Designing a minibinder against TonB from Lishizhenia

An exposed β-strand edge poses two chemical problems at once. Its backbone needs hydrogen-bond partners at a precise spacing, while the greasy and charged side chains around it each need suitable neighbors. The site considered here, on protein TonB from Lishizhenia, is such an edge, flanked by helix and loop residues. The starting binder has 67 residues and meets it with a strand and two helices.

Target sequence: MKFTKFCLALSLCLMVFGIQAQENPEVPTTTPDEVATFVGGQKAMMTYLIDHVRYPDSAKQEGISGKVYLRFVVEKDGSISSVEVLKGVNELLDAQAKKAIEEMPAWTPAVADGLKVRSYVTLPINFELAK

Starting binder: SYADNEGSYIFFMAFQPKVKSLEEYYRDFDELLEEFEEEYGDIEDAKERYEAYMEFQKDFYERKLAQ

Predicted complex (target, then binder):
């Protein structure tokens, strides 16, 4: 077999492999018809966050406060994934907020066109010191 | 019971606006917290303060939707 014929056949195989579509998860929606919700509603979510977000003692002693902005995905089955701090304060507060979201029970998923869909949820958490 | 109530609070934005940018959403949260503190910042009982916050947040978003 001559080099020319081998090089031509190899080039053809590479072009076929290069055409294969990349399989990615469905992109979460930001504009569903019905948004994902914490089971039990806003009051249940308040109770959960109060019970699960701890203000670190060292952050309180140092007067460190502020808003941690998290984004996560609620999957079609209501499970939570891809928890991400979009804008934070510091490692301690960000970790507390992130842990609380990662440990949440399953949500009611978002709906688009009558179907359960993956969706982004943004949740800002304000760590506030009294007085 | 309400955990870590002494000297600290957590607040959150429960509504997911369908059409707002993240920057508008962040600005709304800042406004919500500022208005709540002005009207109810003197409530010392944590359960009472959080209950007021949830009702205030509901009213805040109803006002925003009416605009």
């Amino acid at each position: 077999m001559k080099f020319t014929k081998f090089c031509l056949a190899l080039s053809l195989c590479l072009m076929v492999f290069g055409i294969q579509a990349q399989e990615n998860p469905e992109v979460p929606t930001t504009t569903p018809d019905e948004v994902a919700t914490f089971v039990g509603g806003q009051k249940a979510m308040m109770t959960y966050l109060i019970d699960h977000v701890r203000y670190p003692d060292s952050a309180k002693q140092e007067g460190i406060s502020g808003k941690v902005y998290l984004r996560f995905v609620v999957e079609k089955d209501g499970s939570i994934s891809s928890v991400e701090v979009l804008k934070g304060v510091n490692e301690l507060l960000d970790a507390q907020a992130k842990k609380a979201i990662e440990e949440m029970p399953a949500w009611t998923p978002a709906v688009a066109d009558g179907l359960k869909v993956r969706s982004y949820v943004t949740l800002p958490i304000n760590f506030e010191l009294a007085k | 019971s309400y955990a870590d109530n002494e000297g600290s609070y957590i607040f959150f934005m429960a509504f997911q606006p369908k059409v707002k940018s993240l920057e508008e959403y962040y600005r709304d949260f800042d406004e919500l917290l500022e208005e709540f503190e002005e009207e109810y910042g003197d409530i010392e009982d944590a359960k009472e303060r959080y209950e007021a916050y949830m009702e205030f947040q509901k009213d805040f978003y109803e006002r925003k939707l009416a605009q």

All structures and binding outcomes here are computed predictions, and experiments might show otherwise. Each candidate is made from, and compared with, the best design so far, called the template. Residues belong to the binder unless assigned to the target, TonB.

1. Swapping A to E at position 14 and L to T at position 22 makes predicted binding much weaker. In the template, A14 lies against target Q42 and L22 against target T122. The candidate cannot be placed reliably, so a cost for making these contacts polar is only an inference.

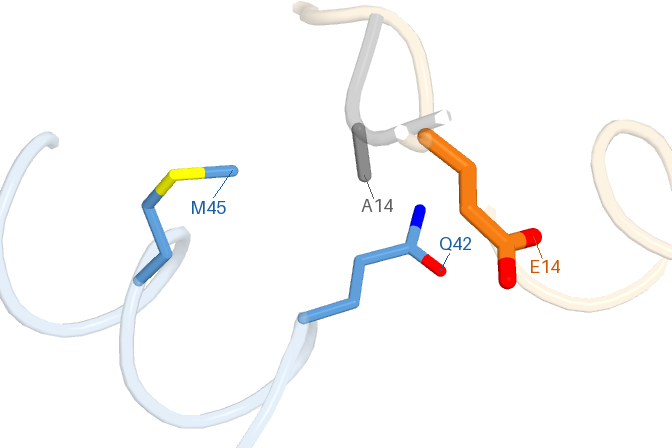
A to E at position 14 near target Q42 and M45, with the old side chain gray, the new one orange and target residues blue. Each close-up shows one of several predicted models, with close polar atoms joined by dashes; the text goes by what most predictions agree on, which may be fewer bonds.

2. This candidate changes S to N at position 1, S to H at 8, I to V at 10 and F to I at 29. The predicted loss is large, and no dependable pose emerges. Smaller side chains may underfill the spaces that I10 occupies beside target V53 and F127, and F29 beside target Y69 and P124.

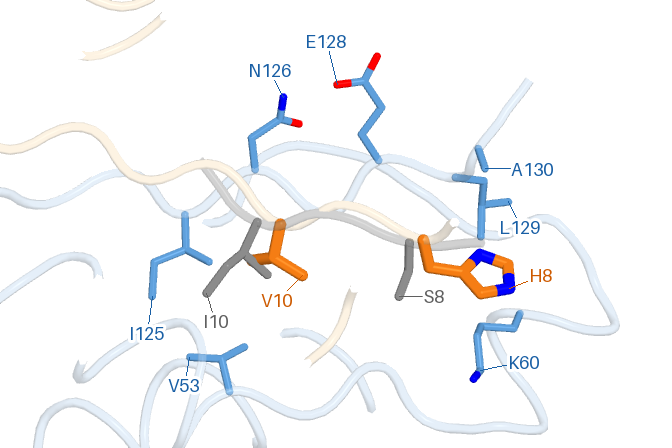
I to V at position 10 and S to H at 8, near target V53, K60 and L129.

3. With Y to F at position 9, F to Y at 15, L to V at 33 and M to D at 54, predicted binding is about the same. F9 and V33 preserve their predecessors' contacts. Y15 and D54 hydrogen-bond to target Q42, perhaps offsetting the lost packing of M54 against target M46. The template stays.

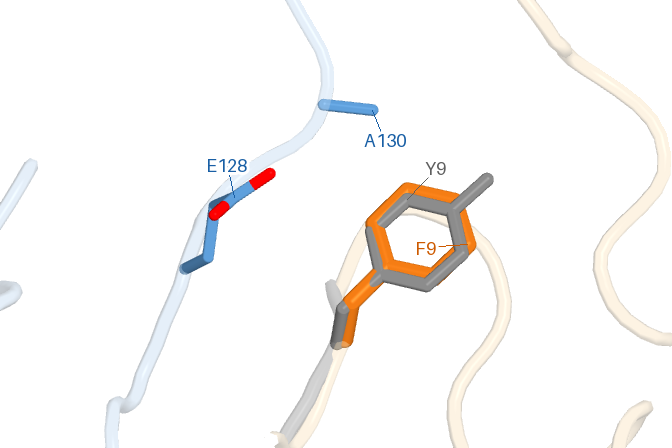
Y to F at position 9, beside target E128 and A130.

4. Changing I to M at position 10, F to L at 11, L to G at 22 and D to E at 30 is expected to hurt greatly. The template's F11 rests against target E128, and D30 forms a salt bridge with target K67. The new contacts are uncertain, but glycine may also loosen the first helix.

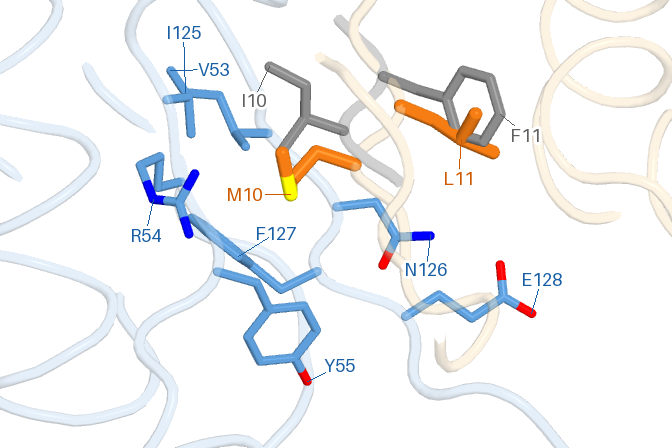
I to M at position 10 and F to L at 11, near target V53, F127 and E128.

5. The swaps M to F at position 13, K to P at 18, R to Y at 49 and M to R at 54 give a predicted loss. Tyrosine cannot reproduce R49's salt bridge to target E128, nor proline K18's hydrogen bond to the backbone of target D33. Without a trustworthy pose, these remain possible causes only.

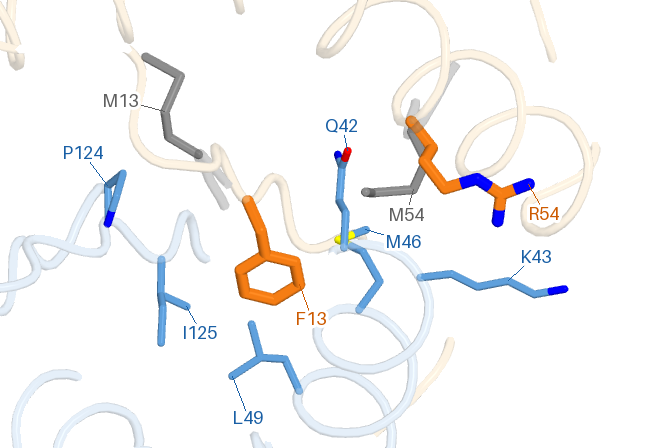
M to R at position 54 and M to F at 13, near target Q42, M46 and P124.

6. Next come D to I at position 4, Y to M at 26, M to Y at 54 and D to E at 59. Predicted binding is much stronger. Position 4 trades a salt bridge with target K60 for packing against target D51 and R54, while N5 gains hydrogen bonds to the target backbone. M26 and Y54 keep their predecessors' partners and add target K87 and K43, respectively, whereas E59 makes no lasting contact. Broader packing plausibly explains the result, though no swap is isolated. All four enter the template.

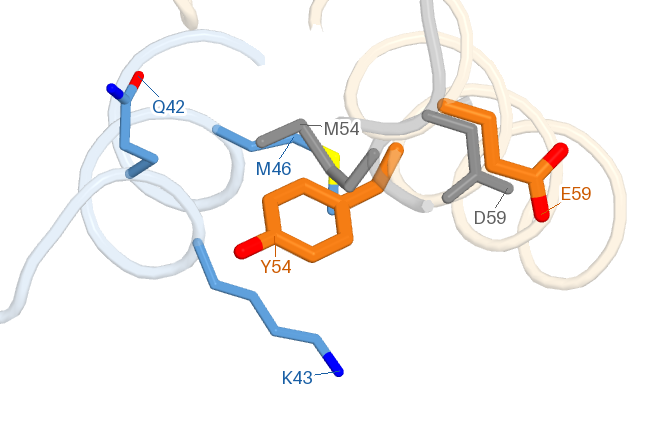
M to Y at position 54 and D to E at 59, with target Q42, K43 and M46.

7. After S to T at position 8 and F to K at 15, predicted binding is weaker. T8 keeps target Y55 but exchanges target L129 for K60, and K15 only grazes target Q42, where F15 had packed. Contacts lost at S1, I4 and N5 may contribute.

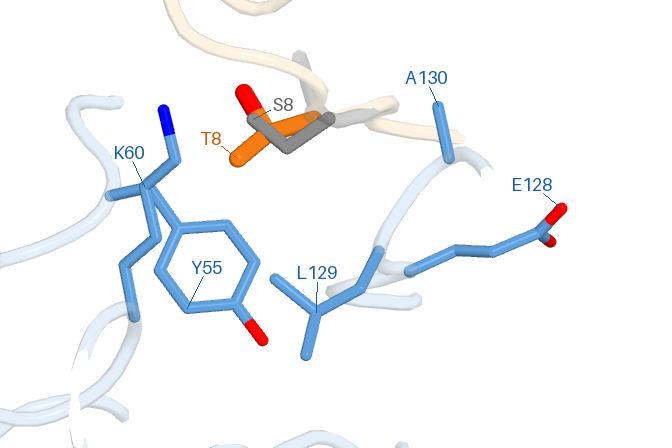
S to T at position 8, near target Y55, K60 and L129.

8. Pairing S to Y at position 1 with F to I at 15 brings a predicted loss. I15 still meets target Q42, but position 1 loses its backbone hydrogen bond to target D51, and N5 loses its bonds to the target backbone. A loosened N-terminal loop may be responsible.

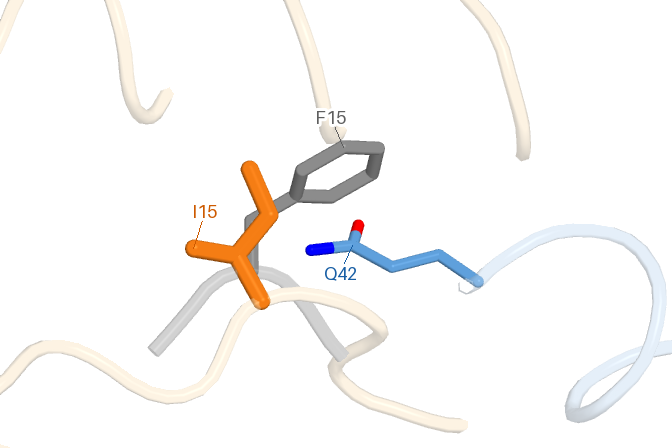
F to I at position 15, beside target Q42.

9. Swapping F to W at position 12 and F to P at 15 is expected to help. W12 retains target M46 and L49 while giving up target M45, L123 and I125. Position 15 leaves polar target Q42 for a hydrophobic patch formed by target M45, W107, V121 and L123. Proline's compact ring may fit there while stiffening the loop. Both swaps are carried forward.

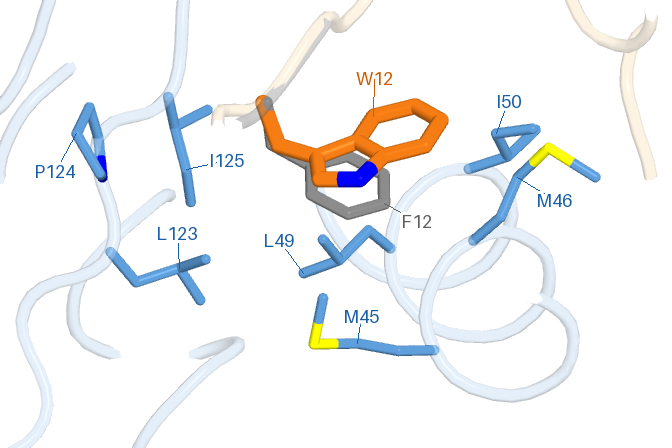
F to W at position 12, near target M45, M46, L49 and L123.

10. This candidate combines S to G at position 8, I to Y at 10, F to M at 11 and Y to F at 54. Predicted binding is far weaker. F54 keeps its partners, but the strand slips by one residue: Y10 replaces Y9 opposite target E128, and M11 takes I10's place against target V53 and F127. The new alignment presumably fits less well.

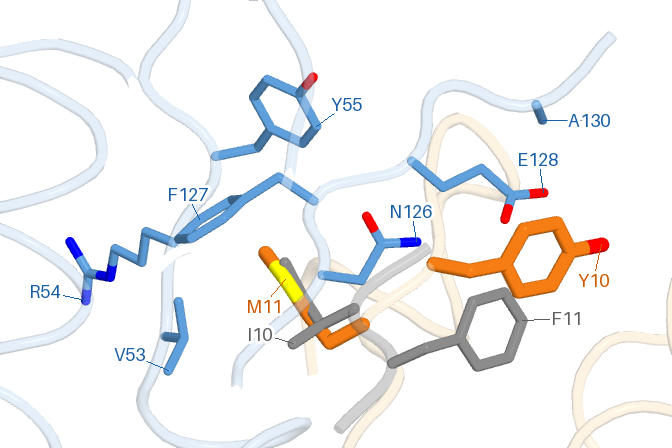
F to M at position 11 and I to Y at 10, near target V53, F127 and E128.

11. Together, F to L at position 11, P to A at 15, Y to F at 25 and Y to Q at 54 produce a large predicted loss. L11 keeps the backbone bond to target N126 but loses the packing against target E128. A15 largely vacates the hydrophobic patch, and Q54 retains only target M46. Reduced packing is the likely cost.

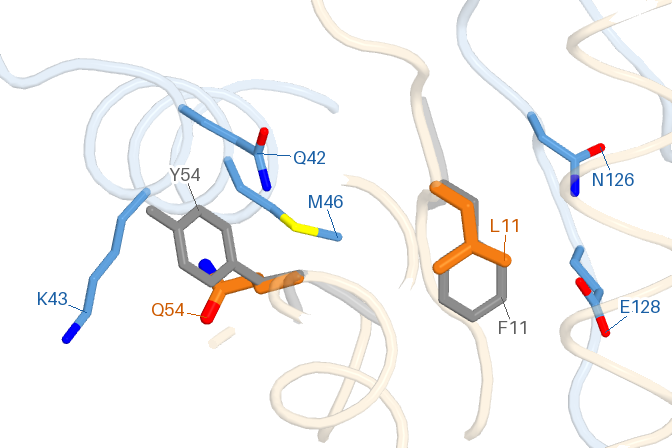
F to L at position 11 and Y to Q at 54, with target M46, N126 and E128.

12. With E to G at position 6, F to A at 11, F to Y at 29 and D to M at 30, predicted binding is much weaker. The binder's placement is unresolved. Alanine removes the ring beside target E128, methionine removes the charge facing target K67, and a hydroxyl may crowd F29's closely surrounded site.

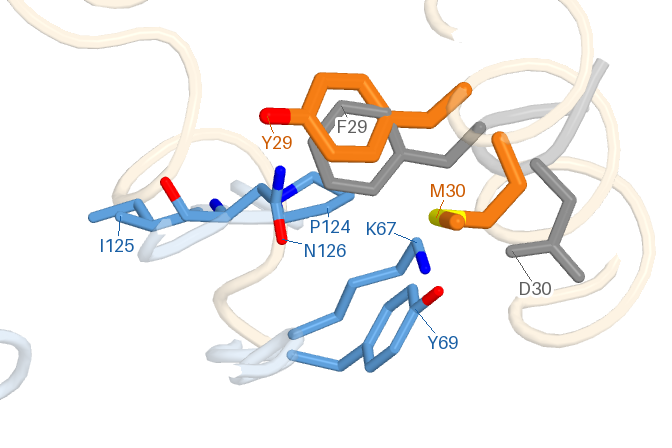
F to Y at position 29 and D to M at 30, overlaid on the template's pose near target K67, Y69 and N126.

13. The swaps E to D at position 6, Y to N at 9, F to H at 11 and P to F at 15 are expected to hurt greatly. D6 gains a salt bridge to target K60, and H11 hydrogen-bonds to target N126 and E128. However, N9 loses target A130 and F15 leaves the hydrophobic patch. The added polar bonds apparently cannot repay the lost packing.

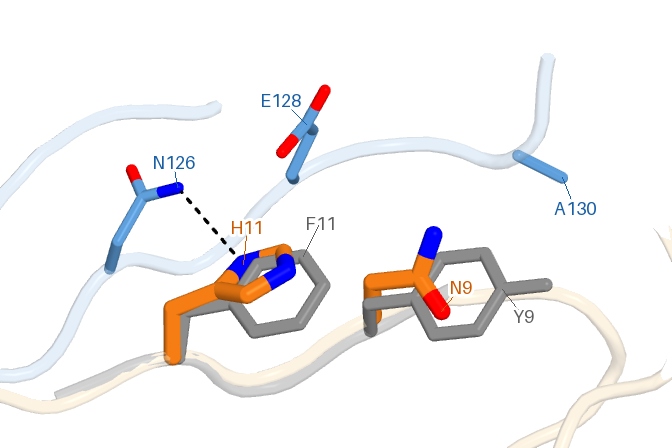
F to H at position 11 and Y to N at 9, beside target N126, E128 and A130.

14. Changing E to K at position 6, S to A at 8 and F to Y at 11 yields a predicted gain. As before, the backbone at position 6 bonds to target K60, position 8 touches target Y55 and L129, and position 11 pairs with target N126 while lying against target E128. These unchanged contacts do not explain the result. The candidate becomes the template.

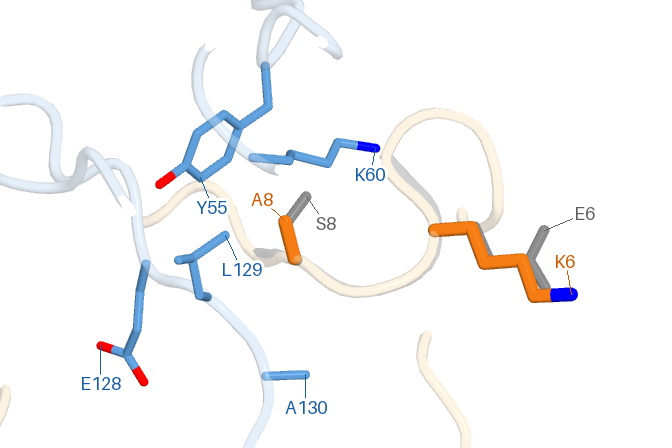
S to A at position 8 and E to K at 6, near target Y55, K60 and L129.

15. For K to D at position 6 with P to N at 17, predicted binding is weaker. N17 gains contact with target V35 and bonds to the backbone of target A36. Meanwhile, position 6 loses its bond to target K60, and N5 its bonds to target V53 and Y55, which may matter more.

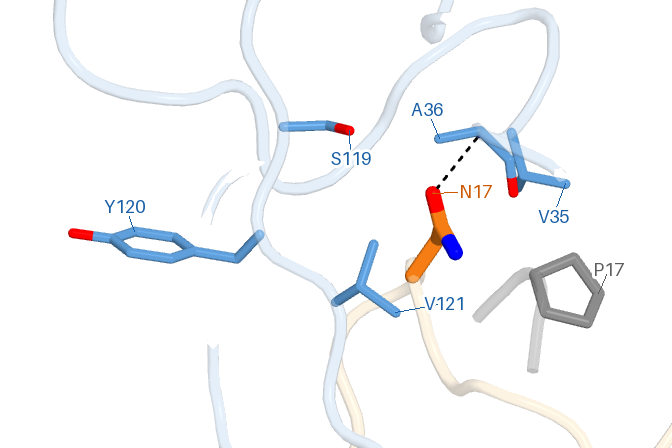
P to N at position 17 near target V35 and A36, with the template overlaid on the new pose.

16. This candidate carries P to H at position 15, Y to N at 25, F to T at 29 and D to V at 30. A large predicted loss follows, with no credible pose. The first helix gives up two rings that covered target Y69, along with its salt bridge to target K67, which probably undermines that side of the interface.

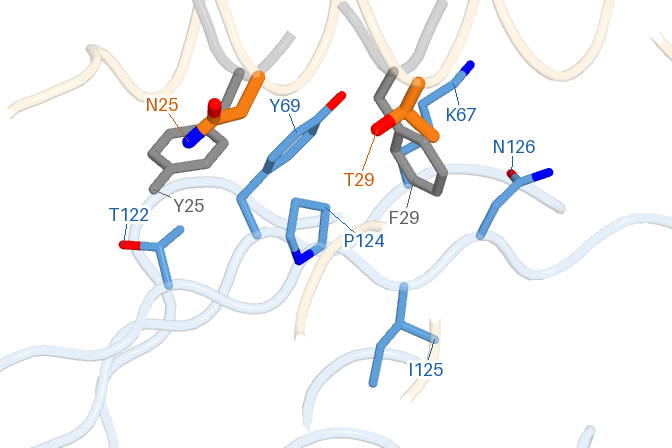
F to T at position 29 and Y to N at 25, overlaid on the template's pose near target Y69, T122 and P124.

17. Swapping Y to N at position 11, A to G at 14 and M to Y at 26 leaves predicted binding far weaker. Y26 keeps target Y69 and K87, but the strand slides: K6 now pairs with target E128, and N11 moves to target P124. As in candidate 10, the ring at position 11 may have helped set the alignment.

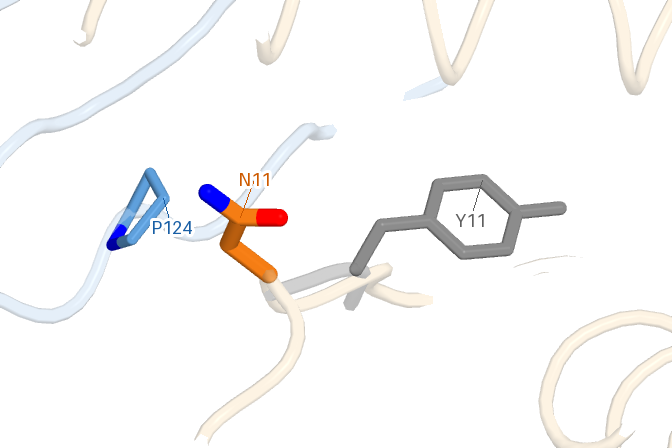
Y to N at position 11 near target P124, with the template overlaid on the new pose.

18. Combining I to F at position 10 with E to Y at 37 is expected to hurt. F10 keeps target V53 but exchanges target Y55 and F127 for L49, I50 and I125. Y37 removes a like-charge pairing with target E128, but also a salt bridge to target K131. Either swap could be responsible.

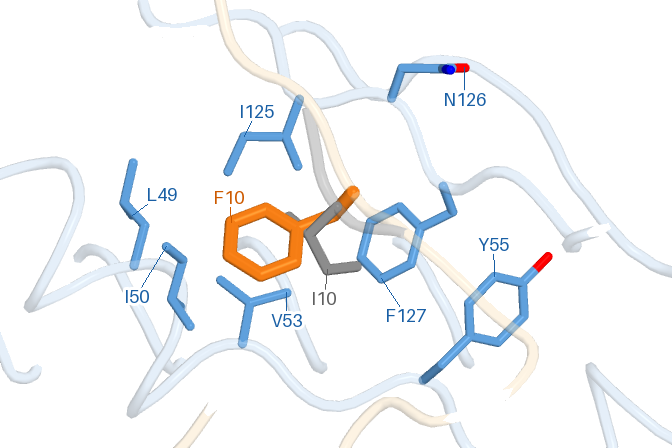
I to F at position 10, among target L49, V53, Y55 and F127.

19. With I to L at position 4 and A to S at 14, predicted binding is essentially unchanged. L4 touches target D51 in place of R54, and S14 adds a hydrogen bond to target Q42, which may merely replace one to water. Neither swap is kept.

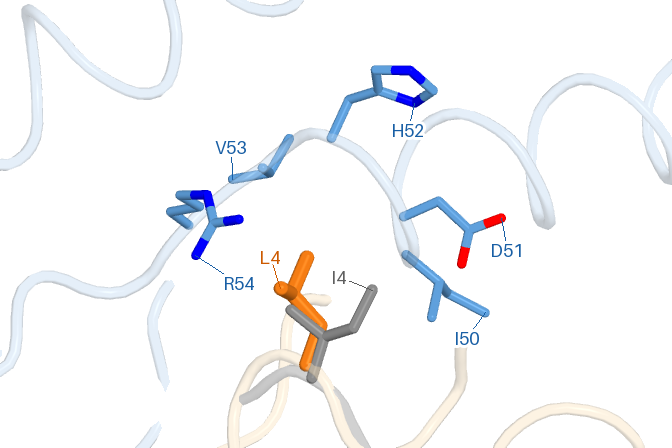
I to L at position 4, near target I50, D51 and R54.

The best design is candidate 14, which includes the swaps of candidates 6 and 9. Its predicted binding is much stronger than that of the starting binder.

Final binder: SYAINKGAYIYWMAPQPKVKSLEEYMRDFDELLEEFEEEYGDIEDAKERYEAYYEFQKEFYERKLAQ

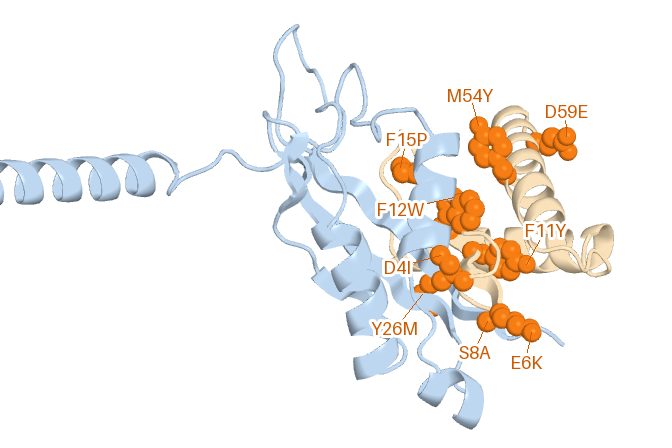
The final complex, with the target pale blue, the binder pale orange and side chains that differ from the start as orange spheres.

The predictions favor a binder whose backbone at positions 7, 9, 11 and 13 pairs with target A130, E128, N126 and P124, respectively. Along this stretch they favor a small side chain at 8, isoleucine at 10 against target V53, Y55 and F127, phenylalanine or tyrosine at 9 and 11, and a large aromatic at 12 against target M46 and L49. At one end, N5 bonds to the target backbone. At the other, proline at 15 meets target M45, W107 and V121.

On the helices, the favored pattern is L22, Y25, M26 and F29 around target Y69, aspartate at 30 facing target K67, and tyrosine at 54 across target Q42, K43 and M46. Because the swaps came in groups, each preference is an inference. The predictions argue against replacing the six-membered ring at 11, altering I10, P15, F29 or D30, loosening the N-terminal loop, and giving up packing along the strand for extra polar bonds.